Substitutions in a nanobody against a DndE family protein

A methionine stood at the centre of this site, on a helix of the DndE family protein from Methanomethylophilus alvi, with tyrosines beside it and charged residues nearby. The binder was a nanobody (VHH). All structures and binding effects here were computed, and none is an experimental finding.

Target sequence: MIDTMSSKLKLSKVATQQVDALSKVLGLKRNIICRIALGMSVNLENPPNDEKDTSGQEFNQSTIVGVDEMILTALIANQYKCRIDPDKFFSTYVRLEIVRGLDLMYKIYMRINSPTEFMKEICKLA

Starting nanobody: EVQLVESGGGLVQAGGSLRLSCVASGIVFSLNNMAWYRQPPGNERDWVATIYRGDTDYADSVKGRFTVSRDNAKNTLYLQMNSLEPEDTATYYCWDFDRNIWGQGTLVTVSS

Co-folded model of the target and the binder:
Amino acid sequence: MIDTMSSKLKLSKVATQQVDALSKVLGLKRNIICRIALGMSVNLENPPNDEKDTSGQEFNQSTIVGVDEMILTALIANQYKCRIDPDKFFSTYVRLEIVRGLDLMYKIYMRINSPTEFMKEICKLA
Amino acid sequence: EVQLVESGGGLVQAGGSLRLSCVASGIVFSLNNMAWYRQPPGNERDWVATIYRGDTDYADSVKGRFTVSRDNAKNTLYLQMNSLEPEDTATYYCWDFDRNIWGQGTLVTVSS
Repeated sequence: MIDTMSSKLKLSKVATQQVDALSKVLGLKRNIICRIALGMSVNLENPPNDEKDTSGQEFNQSTIVGVDEMILTALIANQYKCRIDPDKFFSTYVRLEIVRGLDLMYKIYMRINSPTEFMKEICKLA
Repeated sequence: EVQLVESGGGLVQAGGSLRLSCVASGIVFSLNNMAWYRQPPGNERDWVATIYRGDTDYADSVKGRFTVSRDNAKNTLYLQMNSLEPEDTATYYCWDFDRNIWGQGTLVTVSS
């Protein structure tokens, strides 16, 4: 329990608004929305852009990553074409993936506005 | 309580132009994440355009003819519709995603 900062992440204010809006319209818990977002983003070829705002919603690693740390580390390292700092795995790298994934989901939902059709579309992209 | 009210619809000849307005009332401070949808008579509601934090995106069928803009000082979202076609005939709705609220709609009829 010494390294509790590395086991937490804080979203930006914008990403927090996005996860709340998605949670409302999809009827899913925020951690579930974040897990979907993470899955979508780590499958992209390039790493996400930086995001300096960390003033939003906090999440614990256990509710987002669970037992998948090794697999997610490999996927993220592949995007960056190098090894990633394990001390920053959750607080930085997973956070940036979730921020990008939430933005993608948010923009997709804006064009669909149907939970059923949205989930079909997300399944195609995953 | 936020309410959205569309206006500016009406009858117009093909090739004409209309500007729709969506006015937000109540305690509203910005219209950052909004969309226009339309429902043609007897059909499902279709996406028309989105404004997301100043970025805009359009359905292929309206791209180049329709423009979304906003005036946050007036709490108003606009849809400028040019080169209107009979297929644009529909009730047009604005939608605030963050609040998940819809306006009541404004009817646009495009005659040949």

Numbering is sequential along each chain, not by an antibody scheme. The central methionine, target Met110, was initially surrounded by the binder's Thr50 and Tyr52 from CDR2 and Trp95 and Phe97 from CDR3, while framework Tyr37 hydrogen-bonded to its backbone. Below, substituted residues always belong to the binder and their contacts to the target. The parent is the best design at the time of each trial.

Trial 1. Arg53Leu/Phe97Thr replaced a CDR2 arginine resting on target Val14 and a ring spanning Ala21, Leu22, Val25, Tyr106, Tyr109 and Met110. Predicted affinity fell relative to the parent. Leu53 only grazed Val14. Thr97 kept Met110 and hydrogen-bonded to Tyr106 and, through backbone, Tyr109, but lost Ala21, Leu22 and Val25. Tyr106 also traded its bond with binder Asn33 for a backbone bond with binder Asp98. The new polar contacts probably could not replace the ring's hydrophobic coverage.

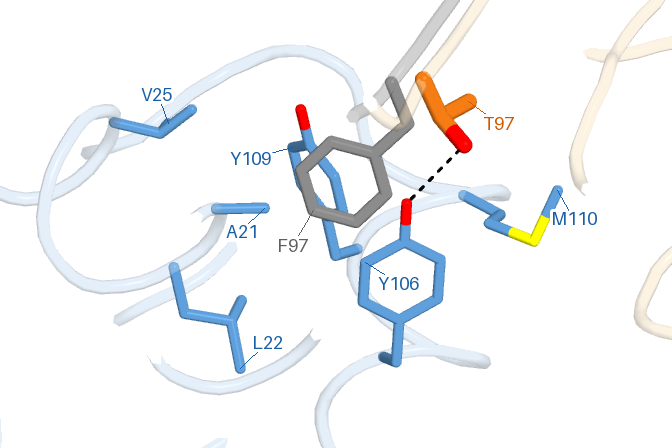
Phe97Thr with target Leu22, Val25, Tyr106 and Met110, showing the old side chain in gray, the new in orange and the target in blue. Each close-up shows one of several predicted models, with close polar atoms joined by dashes; the text goes by what most predictions agree on, which may be fewer bonds.

Trial 2. Asn33Gln/Tyr52Phe changed a CDR1 amide hydrogen-bonded to target Tyr106 and a tyrosine bonded to Gln18 and Asp103. The variant was dropped, being predicted to bind far worse. It could not be placed reliably on the target, so the effects of the longer amide and the missing hydroxyl could not be separated.

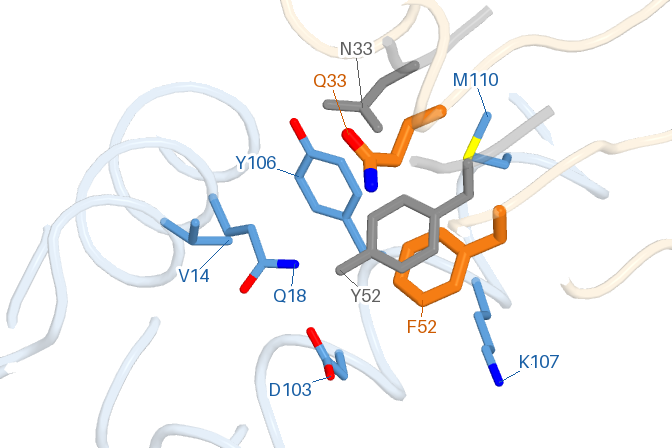
Asn33Gln/Tyr52Phe with target Gln18, Asp103 and Tyr106.

Trial 3. Arg53Thr/Arg99Tyr removed the arginine on target Val14 and a CDR3 arginine that brushed Lys24. Computed affinity showed a steep decline from the parent, with no dependable pose. Such sparse original contacts do not explain so large a loss.

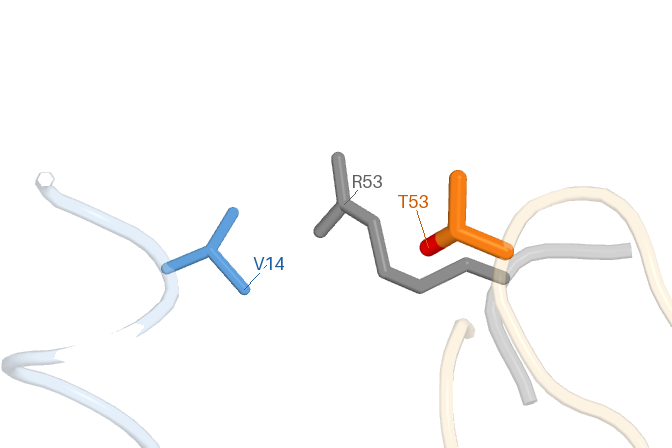
Arg53Thr with target Val14.

Trial 4. Thr50Val/Phe97Leu altered the threonine against target Met110 and the ring bridging the Leu22 and Tyr106 helices. The bottom line was poorer predicted binding. Val50 kept Met110 and added Arg111, but Leu97 reached only Tyr106, Tyr109 and Met110, and binder Asn33 lost its bond to Tyr106. Hydrophobicity without the ring's reach was probably insufficient at 97.

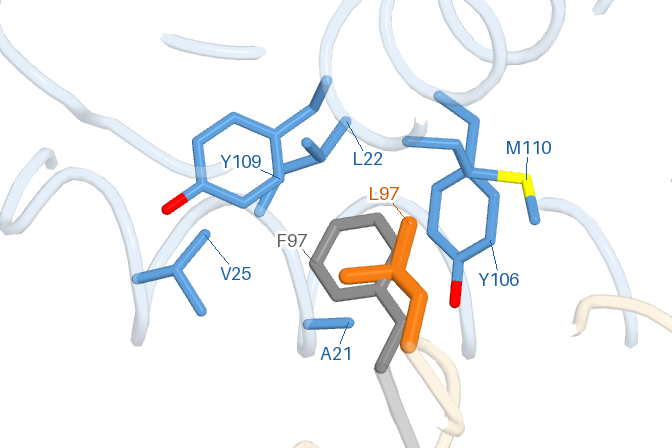
Phe97Leu with target Ala21, Leu22, Val25 and Tyr106.

Trial 5. Ala35Leu/Trp95Phe enlarged a CDR1 residue at the fringe of target Met110 and shrank the ring lying on Tyr109, Met110 and Asn113. Modelled affinity fell far below the parent's, and the placement was uncertain. Crowding by leucine or loss of the broad indole surface could have been responsible.

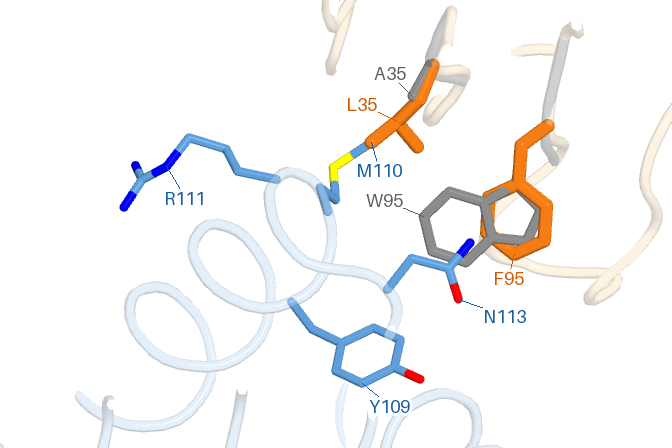
Ala35Leu/Trp95Phe overlaid on the parent's pose, with target Tyr109, Met110 and Asn113.

Trial 6. Tyr52Phe/Asp57Glu changed the tyrosine bonded to target Gln18 and Asp103 and lengthened a CDR2 acid that skimmed Arg111. This was a keeper, predicted to bind better, and it became the parent. Phe52 lay against Asp103, Tyr106 and Lys107, while Glu57 stayed peripheral. Binder Arg53 left Val14 for a salt bridge with target Asp103, and binder Asp55 formed one with target Lys107. Binder Asn33 lost its Tyr106 bond, and binder Phe97 its Ala21 contact. Removing the hydroxyl may have freed Asp103 to pair with arginine, though neither substitution was tested alone. In hindsight, Gln33 looked the likelier problem in trial 2.

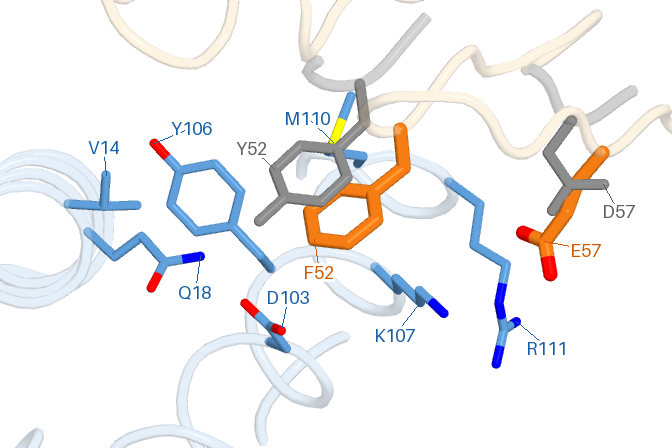
Tyr52Phe/Asp57Glu with target Gln18, Asp103, Lys107 and Arg111.

Trial 7. Trp95Tyr/Asn100Asp replaced the indole on target Tyr109, Met110 and Asn113, plus a CDR3 amide just reaching Val25. Expected affinity declined sharply from the parent. No trustworthy complex emerged, but a smaller, more polar ring or an acid near valine might each have suited this nonpolar patch poorly.

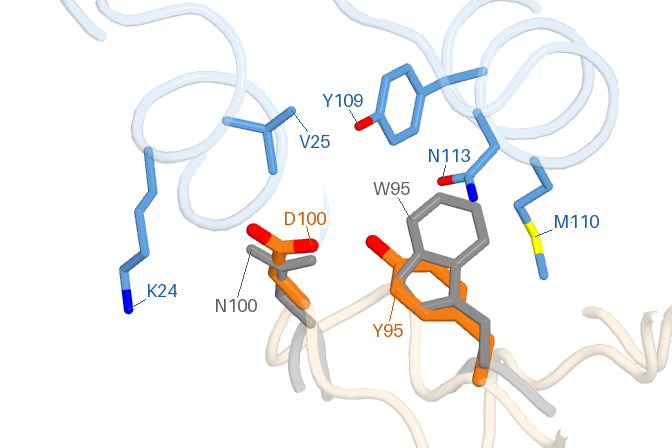
Trp95Tyr/Asn100Asp with target Val25, Tyr109 and Met110.

Trial 8. Asn33Asp/Asn100Tyr changed the amide now nestled against target Tyr106 and Met110 and the one near Val25. The upshot was much poorer predicted binding, without a settled pose. Burying a charge beside methionine was a plausible cost, as was the added bulk at 100.

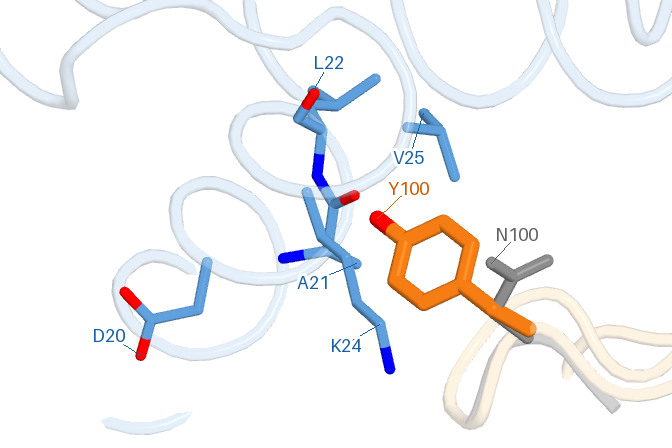
Asn100Tyr overlaid on the parent's pose, with target Ala21, Lys24 and Val25.

Trial 9. Asn33His/Phe97Ile changed two neighbours of target Tyr106 and Met110, of which Phe97 also covered Leu22, Val25 and Tyr109. Predicted affinity dropped steeply against the parent, leaving the new contacts uncertain. Histidine may have been too bulky, and branched isoleucine a poor stand-in for a flat ring.

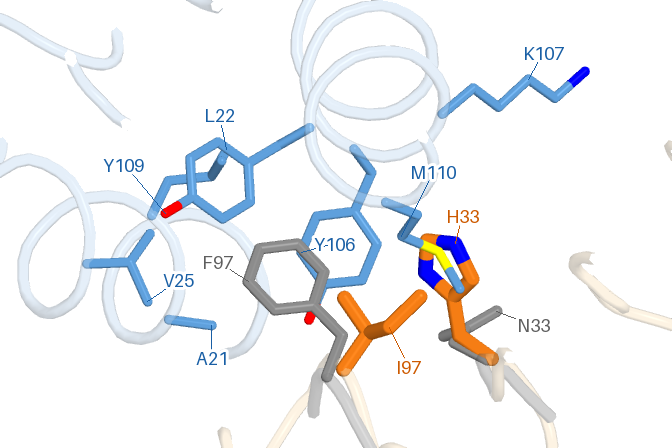
Asn33His/Phe97Ile overlaid on the parent's pose, with target Leu22, Tyr106 and Met110.

Trial 10. Asn33Ser/Arg53Lys shortened the residue against target Tyr106 and Met110 and swapped the cation paired with Asp103. The variant was kept as the new parent, with better computed binding. Ser33 touched the same residues and Lys53 preserved the salt bridge, so the contacts do not explain the gain. Serine may have fitted more comfortably, but either substitution could have contributed.

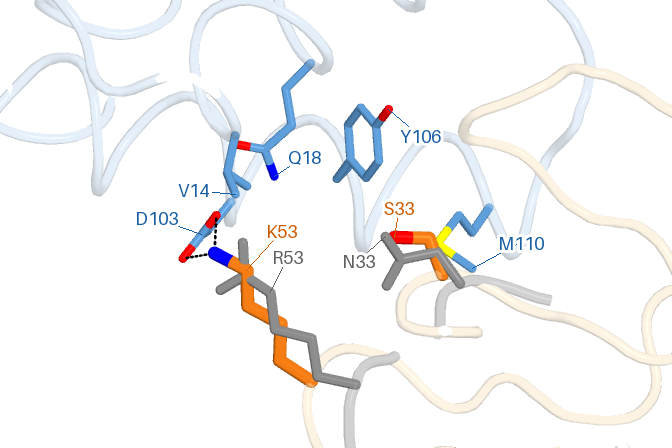
Asn33Ser/Arg53Lys with target Asp103, Tyr106 and Met110.

Trial 11. Ala35Asp/Phe97Ile replaced the alanine bordering target Met110 and the ring reaching from Met110 to Leu22 and Val25. The affinity prediction was a large decline from the parent, with no reliable binding geometry. Ile97 had now appeared in two heavy losses, although an acid at a probably sheltered position could also have hurt.

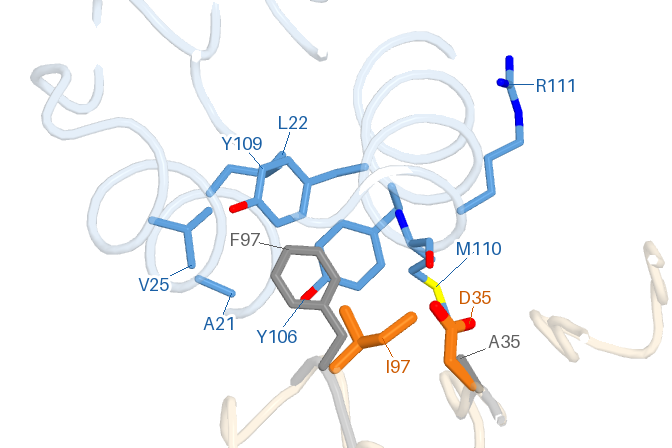
Ala35Asp/Phe97Ile overlaid on the parent's pose, with target Leu22, Val25 and Met110.

Trial 12. Glu57Pro/Trp95Leu changed an acid loosely touching target Lys107 and Arg111 and the indole over Tyr109, Met110 and Asn113. The net result was far weaker modelled binding and an unresolved pose. Leucine probably covered too little surface, and proline may have strained the backbone.

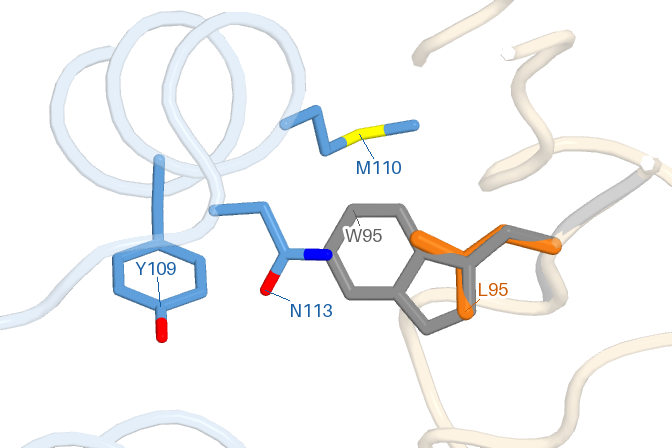
Trp95Leu overlaid on the parent's pose, with target Tyr109, Met110 and Asn113.

Trial 13. Phe52Met/Phe97Thr removed two rings contacting target Tyr106 and Met110, with Phe52 also lying on Asp103 and Lys107. Relative to the parent, expected affinity fell a long way. No pose was convincing. Thr97 had shown its short reach in trial 1, and flexible methionine may have compounded the loss.

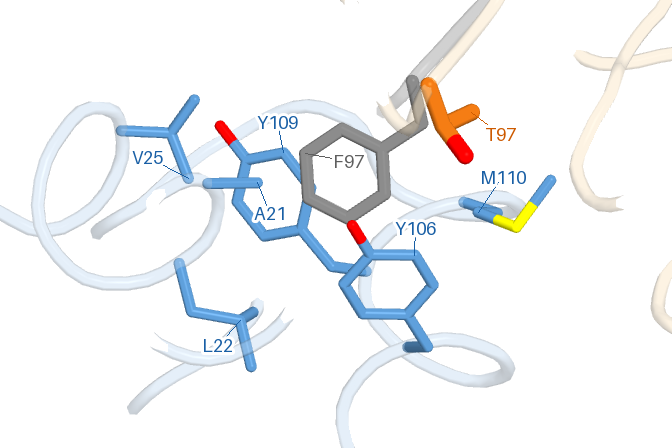
Phe97Thr overlaid on the parent's pose, with target Leu22, Val25 and Tyr106.

Trial 14. Met34Lys/Asp98Lys replaced a CDR1 residue scarcely contacting target Met110 and a CDR3 acid that touched Gln17 and hydrogen-bonded to Tyr106. This one was discarded, with far worse predicted binding and no clear placement. Lysine's side chain cannot accept that hydrogen bond, and since Met34 usually points into a nanobody's core, the fold may also have suffered.

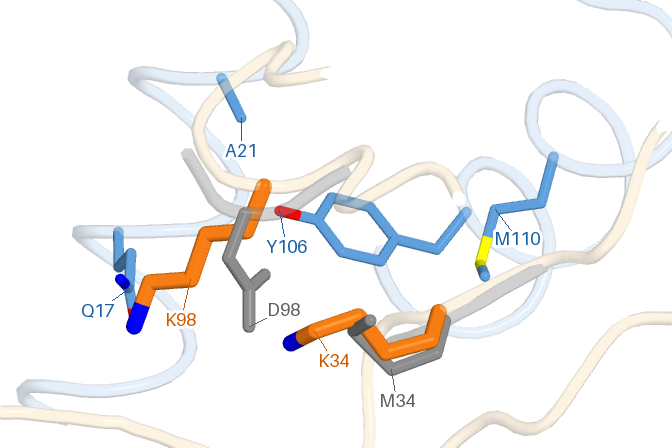
Met34Lys/Asp98Lys overlaid on the parent's pose, with target Gln17, Tyr106 and Met110.

Trial 15. Lys53His/Glu57Ser changed the lysine paired with target Asp103 and the acid near Lys107 and Arg111. Computed affinity registered a major decline from the parent. The geometry was uncertain, but histidine, shorter and mostly neutral, probably could not sustain the salt bridge.

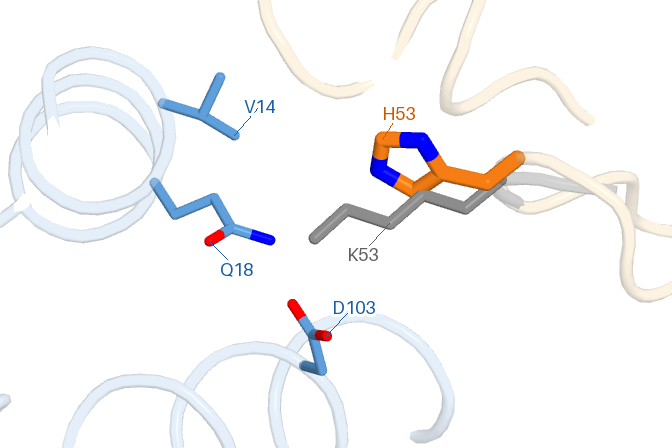
Lys53His overlaid on the parent's pose, with target Val14, Gln18 and Asp103.

Trial 16. Ser33Asn/Phe52Tyr restored the starting residues at two positions lying against target Tyr106 and Met110. The bottom line was much poorer predicted binding. Asn33 again hydrogen-bonded to Tyr106, and Tyr52 to Gln18 and Asp103. Binder Glu57 gained a salt bridge with target Arg111 and binder Trp102 met target Asn113, but binder Asp55 lost its bridge to target Lys107. The restored hydrogen bonds may not have repaid the cost of stripping water from their polar groups.

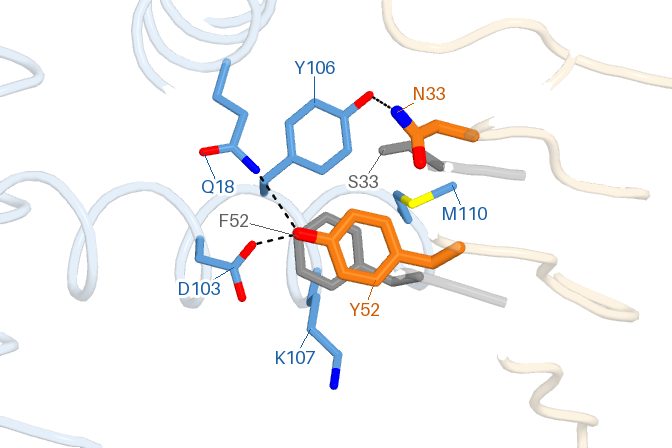
Ser33Asn/Phe52Tyr with target Gln18, Asp103 and Tyr106.

Trial 17. Ser33Asn/Asn100Lys enlarged the serine on target Tyr106 and Met110 and put a charge in place of the amide bordering Val25. Modelled affinity sank far below the parent's, with no credible pose. This fitted a preference for serine at 33, though Lys100 could equally have been responsible.

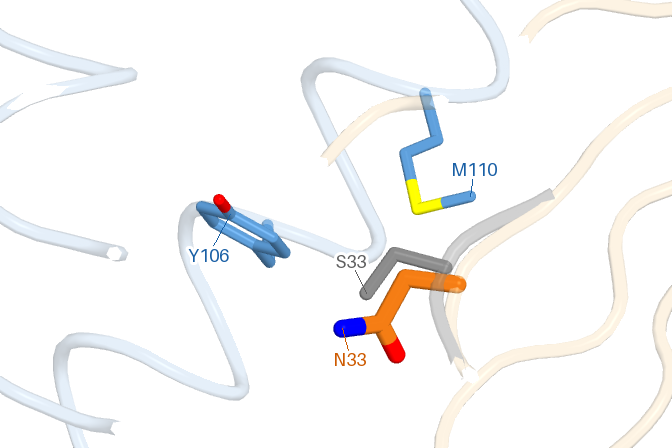
Ser33Asn overlaid on the parent's pose, with target Tyr106 and Met110.

Trial 18. Lys53Arg/Glu57Lys exchanged the partner of target Asp103 and reversed the charge near Lys107 and Arg111. The variant was dropped, as it was expected to bind far worse. Its contacts could not be trusted, but arginine had bridged to Asp103 before, making repulsion between Lys57 and the target's cations the likelier cause.

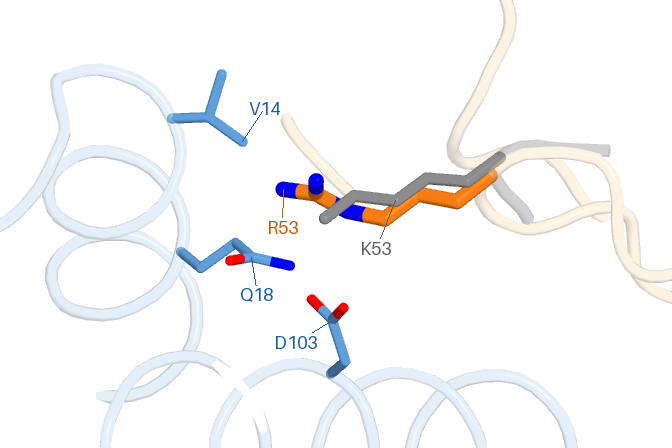
Lys53Arg overlaid on the parent's pose, with target Gln18 and Asp103.

Trial 19. Phe97Tyr/Asp98Glu added a hydroxyl to the ring among target Leu22, Val25, Tyr106, Tyr109 and Met110, and lengthened the acid bonded to Tyr106. It came down to far poorer computed binding, without a well-defined complex. The pocket may not have accommodated a hydroxyl, or glutamate may have overshot its partner.

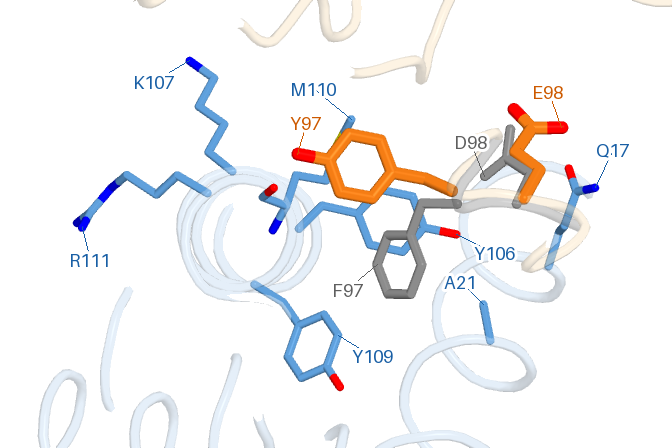
Phe97Tyr/Asp98Glu overlaid on the parent's pose, with target Gln17, Tyr106 and Tyr109.

The best design overall came from trial 10. It carried Asn33Ser/Tyr52Phe/Arg53Lys/Asp57Glu, had a confidently modelled interface, and was predicted to bind far better than the start.

Final nanobody: EVQLVESGGGLVQAGGSLRLSCVASGIVFSLNSMAWYRQPPGNERDWVATIFKGDTEYADSVKGRFTVSRDNAKNTLYLQMNSLEPEDTATYYCWDFDRNIWGQGTLVTVSS

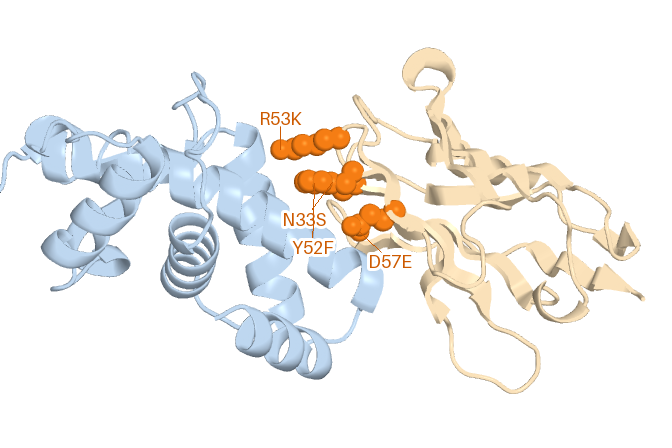
The final complex, with the target in pale blue, the binder in pale orange and the side chains differing from the start as orange spheres.

Against this target, the predictions favored an aromatic core around target Tyr106, Tyr109 and Met110. On the binder, that meant phenylalanine at 52, tryptophan at 95, and phenylalanine at 97 reaching across to target Leu22 and Val25, with a small serine at 33. Binder Tyr37, Trp47 and Thr50 added support at target Met110 and Arg111. Around that core they favored complementary polar partners: a cation at binder 53 for target Asp103, an acid at 55 for target Lys107, and aspartate at 98 for target Tyr106.

Because substitutions came in pairs, the warnings for individual positions remain inferences. The predictions went against smaller side chains at binder 95 or 97, ring hydroxyls at 52 or 97, bulk or charge at 33, 35 or 100, and lysine at 34, 57 or 98. Extra hydrogen bonds appeared to be a poor trade for close hydrophobic packing bordered by well-placed salt bridges.